# A minibinder for Mycoplasmopsis agalactiae uracil phosphoribosyltransferase

The surface this binder covers on *Mycoplasmopsis agalactiae* uracil phosphoribosyltransferase spans strands, helices and loops, with aromatic and aliphatic side chains lying among charged ones. The binder has 63 residues and lays the first two of its three helices across it.

Target sequence: MLKVLDHPLIKIKLTNMRNRESGHSVFRQNLNEIGSLMVYEILRDYQTKRKEIITSINKKYLGYEFDKDVVFVPILRAGLGMIDGLLKLIPEAKVGHIGMSRDETTFKPTEYFYKIPEVPKDSYIFVVDPMLATGNSAVDAITRLRKDGFNNISLVCLVGVKEGVDNVEKHFGHDINIYLAALDECLNKDKYIEPGLGDAGDRIFGTK

Starting binder: EMRELKRILSKLFDLAEAAHEAGDEEAYDRVYAAAADLIDAIEYIHQNGGTIRTYLEWRRRNR

A model of the two together, with the target as the first chain:
Amino acid sequence: MLKVLDHPLIKIKLTNMRNRESGHSVFRQNLNEIGSLMVYEILRDYQTKRKEIITSINKKYLGYEFDKDVVFVPILRAGLGMIDGLLKLIPEAKVGHIGMSRDETTFKPTEYFYKIPEVPKDSYIFVVDPMLATGNSAVDAITRLRKDGFNNISLVCLVGVKEGVDNVEKHFGHDINIYLAALDECLNKDKYIEPGLGDAGDRIFGTK
Amino acid sequence: EMRELKRILSKLFDLAEAAHEAGDEEAYDRVYAAAADLIDAIEYIHQNGGTIRTYLEWRRRNR
Repeated sequence: MLKVLDHPLIKIKLTNMRNRESGHSVFRQNLNEIGSLMVYEILRDYQTKRKEIITSINKKYLGYEFDKDVVFVPILRAGLGMIDGLLKLIPEAKVGHIGMSRDETTFKPTEYFYKIPEVPKDSYIFVVDPMLATGNSAVDAITRLRKDGFNNISLVCLVGVKEGVDNVEKHFGHDINIYLAALDECLNKDKYIEPGLGDAGDRIFGTK
Repeated sequence: EMRELKRILSKLFDLAEAAHEAGDEEAYDRVYAAAADLIDAIEYIHQNGGTIRTYLEWRRRNR
């Protein structure tokens, strides 16, 4: 299921990131802030467990704590840039890492790195990447995780296009929730998202 | 070789996790920055072959 997080504050912060005049610092600051706002929404239906505590006025209170593990899995390299903002709100979360590369002949993603923390297979897995363009990397990362037995996987991206969304939905149907901060118009002939953010990896890490 | 570079990347992620658990944001940021640089090398070698030396020579010419 696709959910575009249509909130005015997200729109404003994303505009700051889209602006070509924004420097590296402004880009990263707004990225972190949007990541935290996205965490708030993507966990809307998270199932907590109850925890008894004693309040500061010495009263018993039956509160809430995390039950199943939350795991963020950035698609390397660009997805790393999203992790800081996500962890800020959920420091208890664990982080996996999946490295995908593009075969120069076929232009399809290939895996060069895969490391997931030891967690139950029904843990909440959030694959993260700033861009959902063709969707091929996302499909391959999710497929790899499903082959490992993980059965509770969602995709979290800043900007995406219909082509990438359709690709993920074609492969996984209703089993994968897709969260976007924005749904942009299309891919250009070089497979960049328009109007987009430019090269998110370069803007995040300051690599030109 | 590529297997050793990936092993180093794995250790950098372990170190980043440890820094995060300790609440050391400065160490966490530095370790992830190092990991990002190593990922660039791994991606280059994965696609083009060669060694870390080949990558560094390419990077010098293209930066």

Each step makes one or more swaps in the parent sequence, the best binder so far. Every structure here, and every gain, loss or tie, is computed rather than measured.

## The surface around target H97, L80 and R77

What does F13P do to the binder's first helix, where F13 rests against target L76, H97 and F113? It is expected to reduce affinity greatly, and no reliable bound arrangement emerges. Proline probably costs twice, removing the aromatic ring and interrupting the helix's backbone hydrogen bonds.

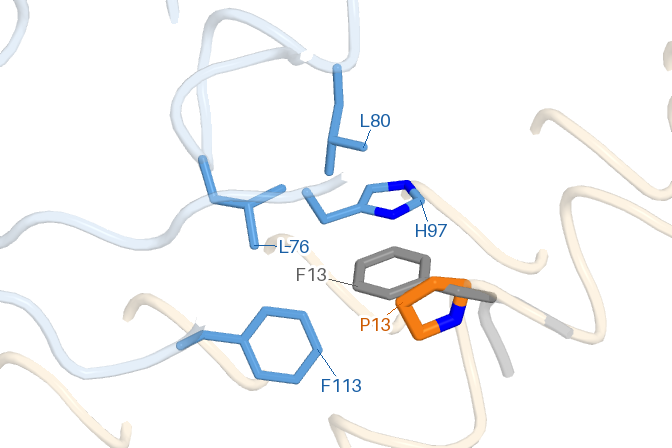
F13P beside target L76, L80, H97 and F113, with the old side chain gray, the new one orange and target residues blue. Throughout, dashed lines are the polar contacts of just the one model drawn; the text goes by what most predictions agree on, which may be fewer bonds.

How does K6L+E25R+Y32L+D37E fare? Binder K6 hydrogen-bonds to the backbone of target Y112, Y32 touches target L80 and I83 and bonds to H97, and the other two lack steady partners. The step is predicted to be harmless, and the parent sequence stays. Both hydrogen bonds vanish, perhaps offset by L6 meeting target F113 and R25 forming a salt bridge with target D84.

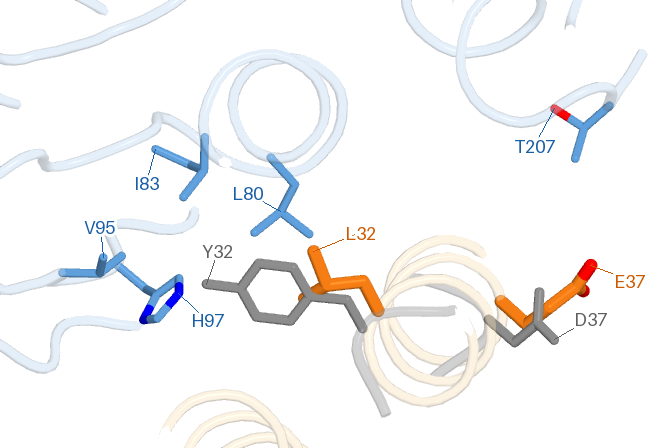
Y32L and D37E with target L80, I83, H97 and T207.

What about S10D+Y32K+Q47R? Besides Y32, this replaces S10, which contacts target F113 and K115, and Q47, which contacts target R102 and E104. The design is predicted to bind more weakly. All three new residues form salt bridges, but K32 brings a positive charge beside the target's nonpolar L80 and positive R28, which may outweigh them.

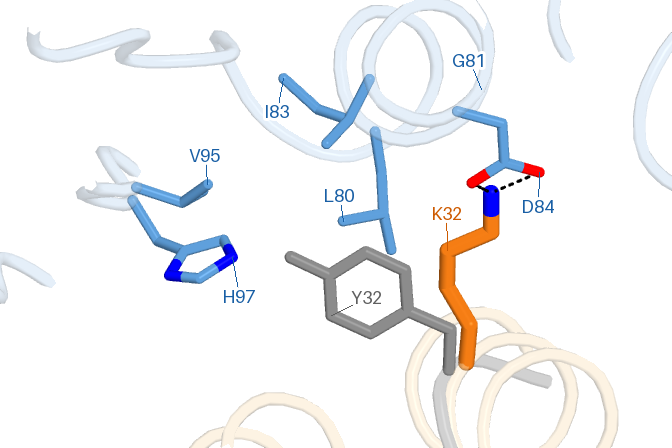
Y32K with target L80, I83, D84 and H97.

What follows from D40L, given that binder D40 forms a salt bridge with target R77? Predicted affinity is about the same, and the swap is not kept. Leucine still lies against the arginine, suggesting that nonpolar contact can stand in for the charge pair.

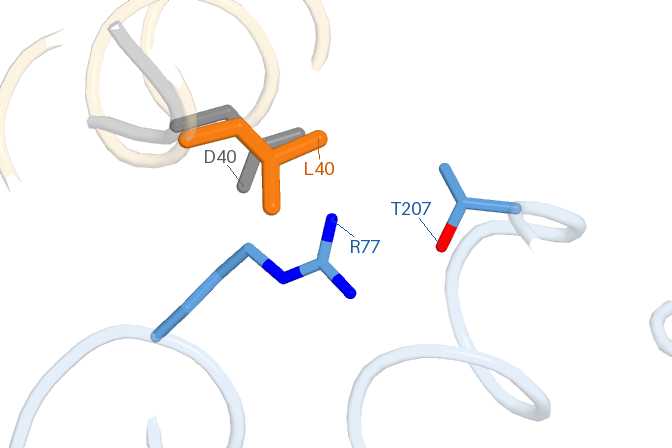
D40L with target R77 and T207.

And F13L+Y28A+Y32L+D40Y, whose original residues touch target L76, L87, L80 and R77 respectively? It comes out behind in the prediction. Y40 hydrogen-bonds to target R77 and D202, but L13 loses target L76, A28 loses target L87, and binder H20 leaves target P91. Shrinking three aromatic side chains together probably leaves this surface poorly covered.

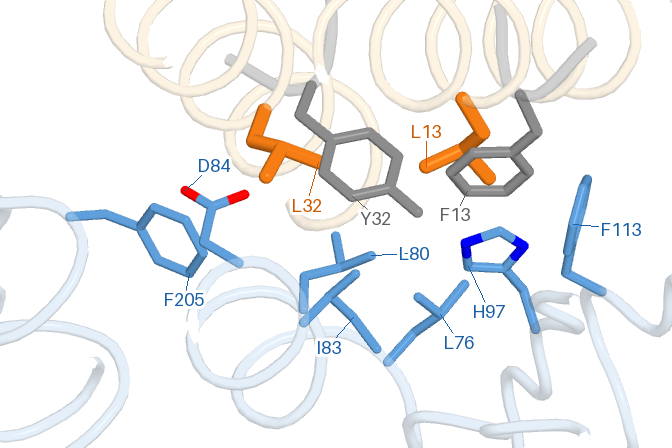
F13L and Y32L with target L76, L80, H97 and F113.

What happens with E21Y+A36I+I52L? Of the old residues, only A36 has steady contacts, with target R77 and F205. The step is expected to enhance affinity, and all three swaps enter the parent sequence. Y21 hydrogen-bonds to the backbone of target A93, I36 offers more nonpolar surface to alanine's partners, and L52 has no lasting contact. Either of the first two could explain the gain, but neither is tested alone.

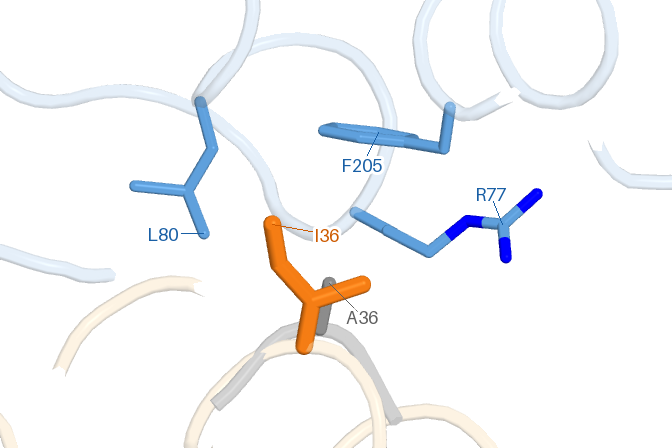
A36I with target R77, L80 and F205.

## The strand carrying target Y112 and F113

How does K6M+L9W+D14A+N62Y compare? Binder K6 and L9 lie along this strand, D14 pairs with target K115, and N62 has no steady partner. The design is predicted to bind far more weakly and cannot be placed with confidence. A crowded tryptophan or the missing salt bridge could be responsible, though there are no contacts to check.

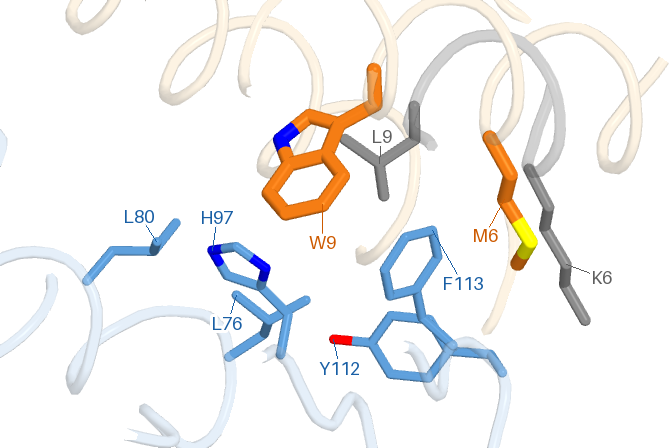
L9W and K6M with target L76, H97, Y112 and F113.

What does K6I+I39W+E43Q+H46Q bring? Binder I39 touches target L76 and R77, while the other three all touch target Y112. The step is predicted to be harmful. W39 reaches widely, including to target G99 and M100, but hydrogen bonds to target Y112 and T110 disappear, and binder I42 loses target Y112. The looser hold on the strand may explain it.

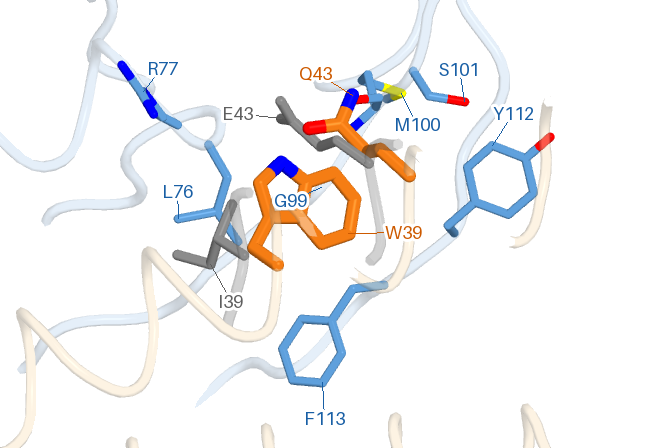
I39W and E43Q with target L76, G99, M100, S101 and Y112.

Where does F13T+Y32W+I39V+E43Y land? Binder F13 and Y32 both meet target H97, I39 meets target L76 and R77, and E43 hydrogen-bonds to target Y112. It comes out far behind in the prediction. T13 loses target L76 and F113, while W32 and Y43 keep their neighbors but lose the hydrogen bonds. Removing F13 is a likely cause, since every step that replaces it falls behind.

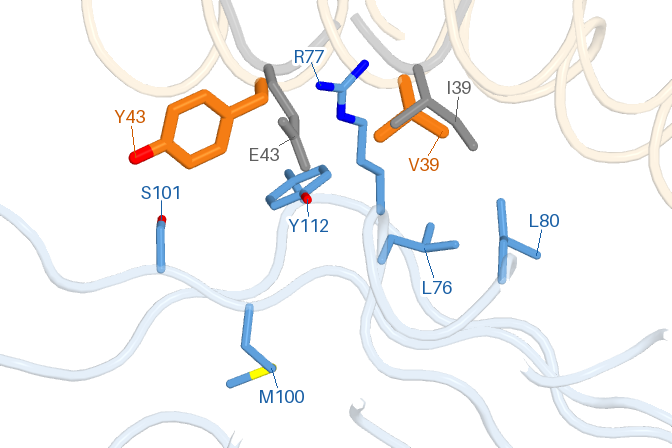
I39V and E43Y with target L76, R77 and Y112.

## The edges near target E104 and V95

What does Q47V do, when binder Q47 hydrogen-bonds to target E104 and the backbone of target R102? It is predicted to be slightly helpful and is carried forward. Valine rests against target E104 without either bond, and nearby contacts shift. The bonds seem dispensable, but the contacts do not clearly explain the gain.

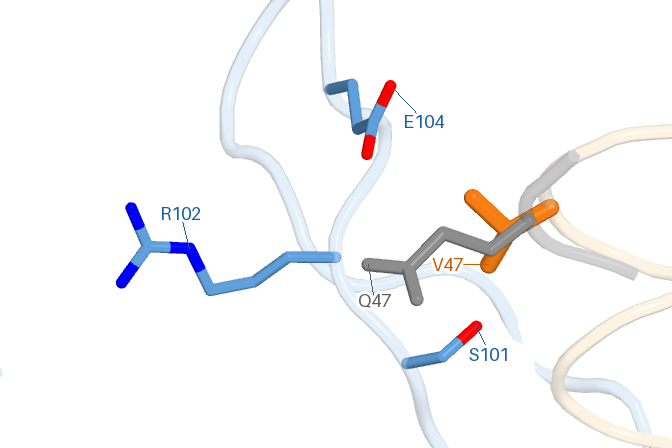
Q47V with target S101, R102 and E104.

How about K6Q+E17Y+T51D? Binder K6 contacts target Y112 and F113, while E17 and T51 have no steady partners. The step is expected to reduce affinity. Q6 preserves lysine's contacts and Y17 reaches target V95 and H97, but binder F13 loses target L76. That shift, or the new charge in a binder loop, may be the cost.

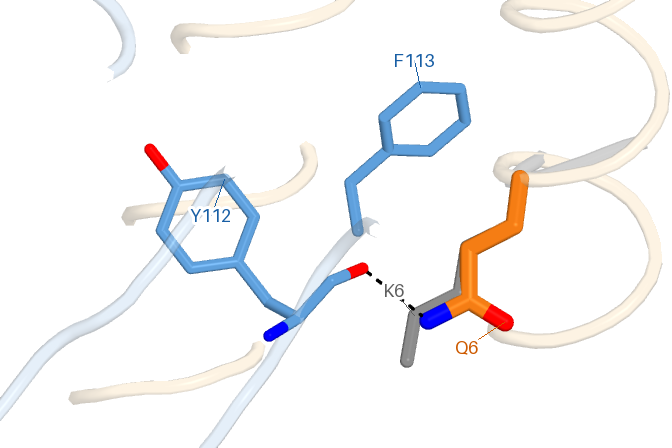
K6Q with target Y112 and F113.

What comes of K11D+E17Y+E25R+V31I, at four positions with no steady target contact? The design is predicted to bind more weakly. Y17 now lies against target K94, while binder Y21 and Y32 lose their hydrogen bonds to target A93 and H97. The swaps may be disturbing their neighbors.

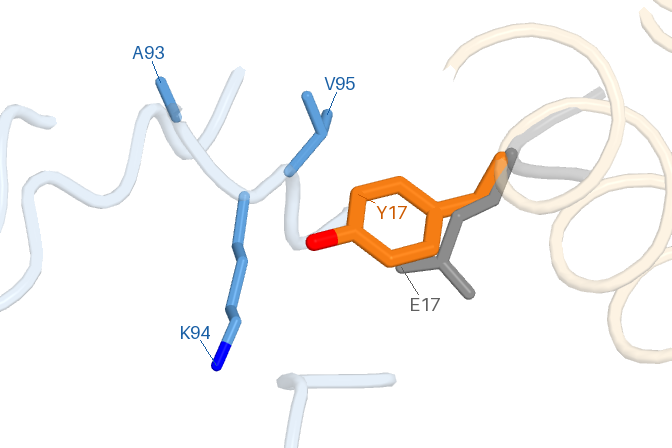
E17Y with target A93, K94 and V95.

Does V47R matter, where valine touches target E104? It comes out level in the prediction, so valine stays. Arginine only grazes target S101, R102 and E104, which may be why its charge adds nothing.

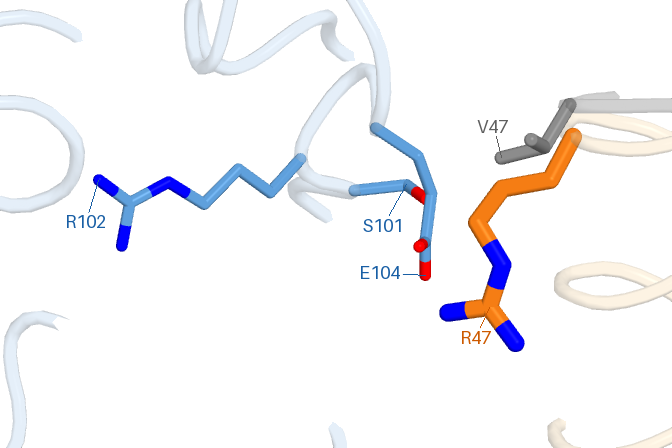
V47R with target S101, R102 and E104.

And V47I, replacing the same valine beside target E104? Affinity is expected to stay about the same, and the parent sequence is unchanged. Isoleucine touches target S101 instead, suggesting a tolerant position.

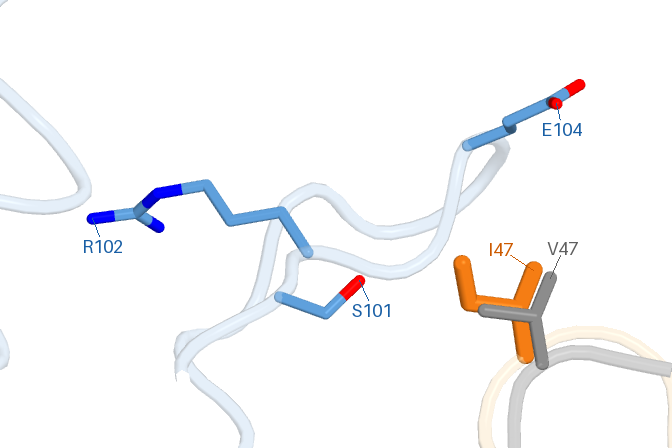
V47I with target S101, R102 and E104.

What does K6Q+E17Y+E25R+Y32M do? Binder K6 contacts target Y112 and F113, E17 and E25 lack steady partners, and Y32 touches target L80 and bonds to H97. The design is predicted to bind slightly more tightly, and all four swaps are kept. Y17 takes over the bond to target H97 and lies against L87 and V95. M32 retains target L80, Q6 keeps lysine's contacts, and R25 brushes target D84. Both earlier designs with Y17 keep Y32 and fall behind, so methionine may make room for the new ring, although other swaps differ too.

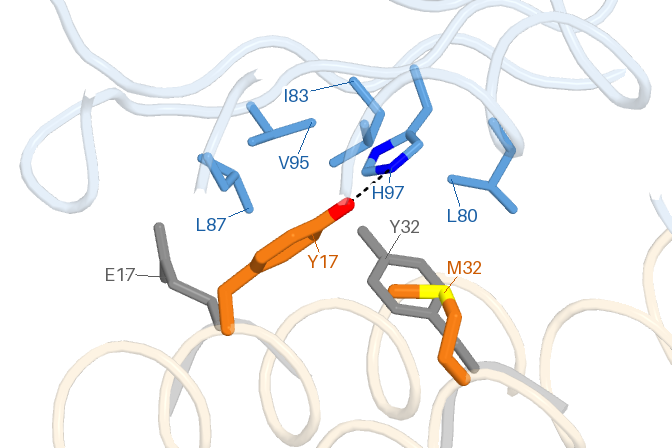
E17Y and Y32M with target L80, L87, V95 and H97.

## The whole interface

The best design combines K6Q+E17Y+E21Y+E25R+Y32M+A36I+Q47V+I52L and comes out far ahead of the start in the prediction.

Final binder: EMRELQRILSKLFDLAYAAHYAGDREAYDRVMAAAIDLIDAIEYIHVNGGTLRTYLEWRRRNR

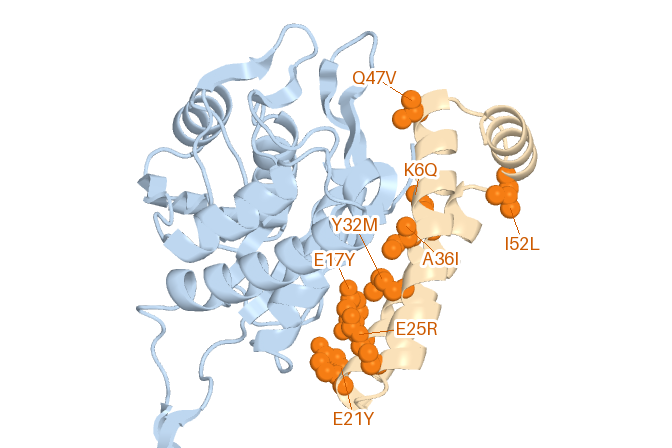
The final complex, with the target pale blue, the binder pale orange and side chains that differ from the start as orange spheres.

On the binder's first helix, the predictions most clearly favor phenylalanine at 13, against target L76, H97 and F113. Around it, the favored design keeps L9 on target F113 and the polar S10 and D14 at target K115. Tyrosines at 17 and 21 add hydrogen bonds to target H97 and A93, though each arrives with other swaps.

On the second helix, the predictions favor medium-sized nonpolar side chains at 32, 36 and 39 over target L76, R77, L80 and F205, with binder I42, E43 and H46 around target Y112. Binder position 40 accepts aspartate or leucine, and 47 accepts several kinds of side chain.

The predictions argue against proline at binder position 13 and, less certainly because the swaps come in groups, against other small residues there, lysine at 32, tryptophan at 9 or 39, and tyrosines at both 17 and 32. Added salt bridges alone are no assurance of higher predicted affinity.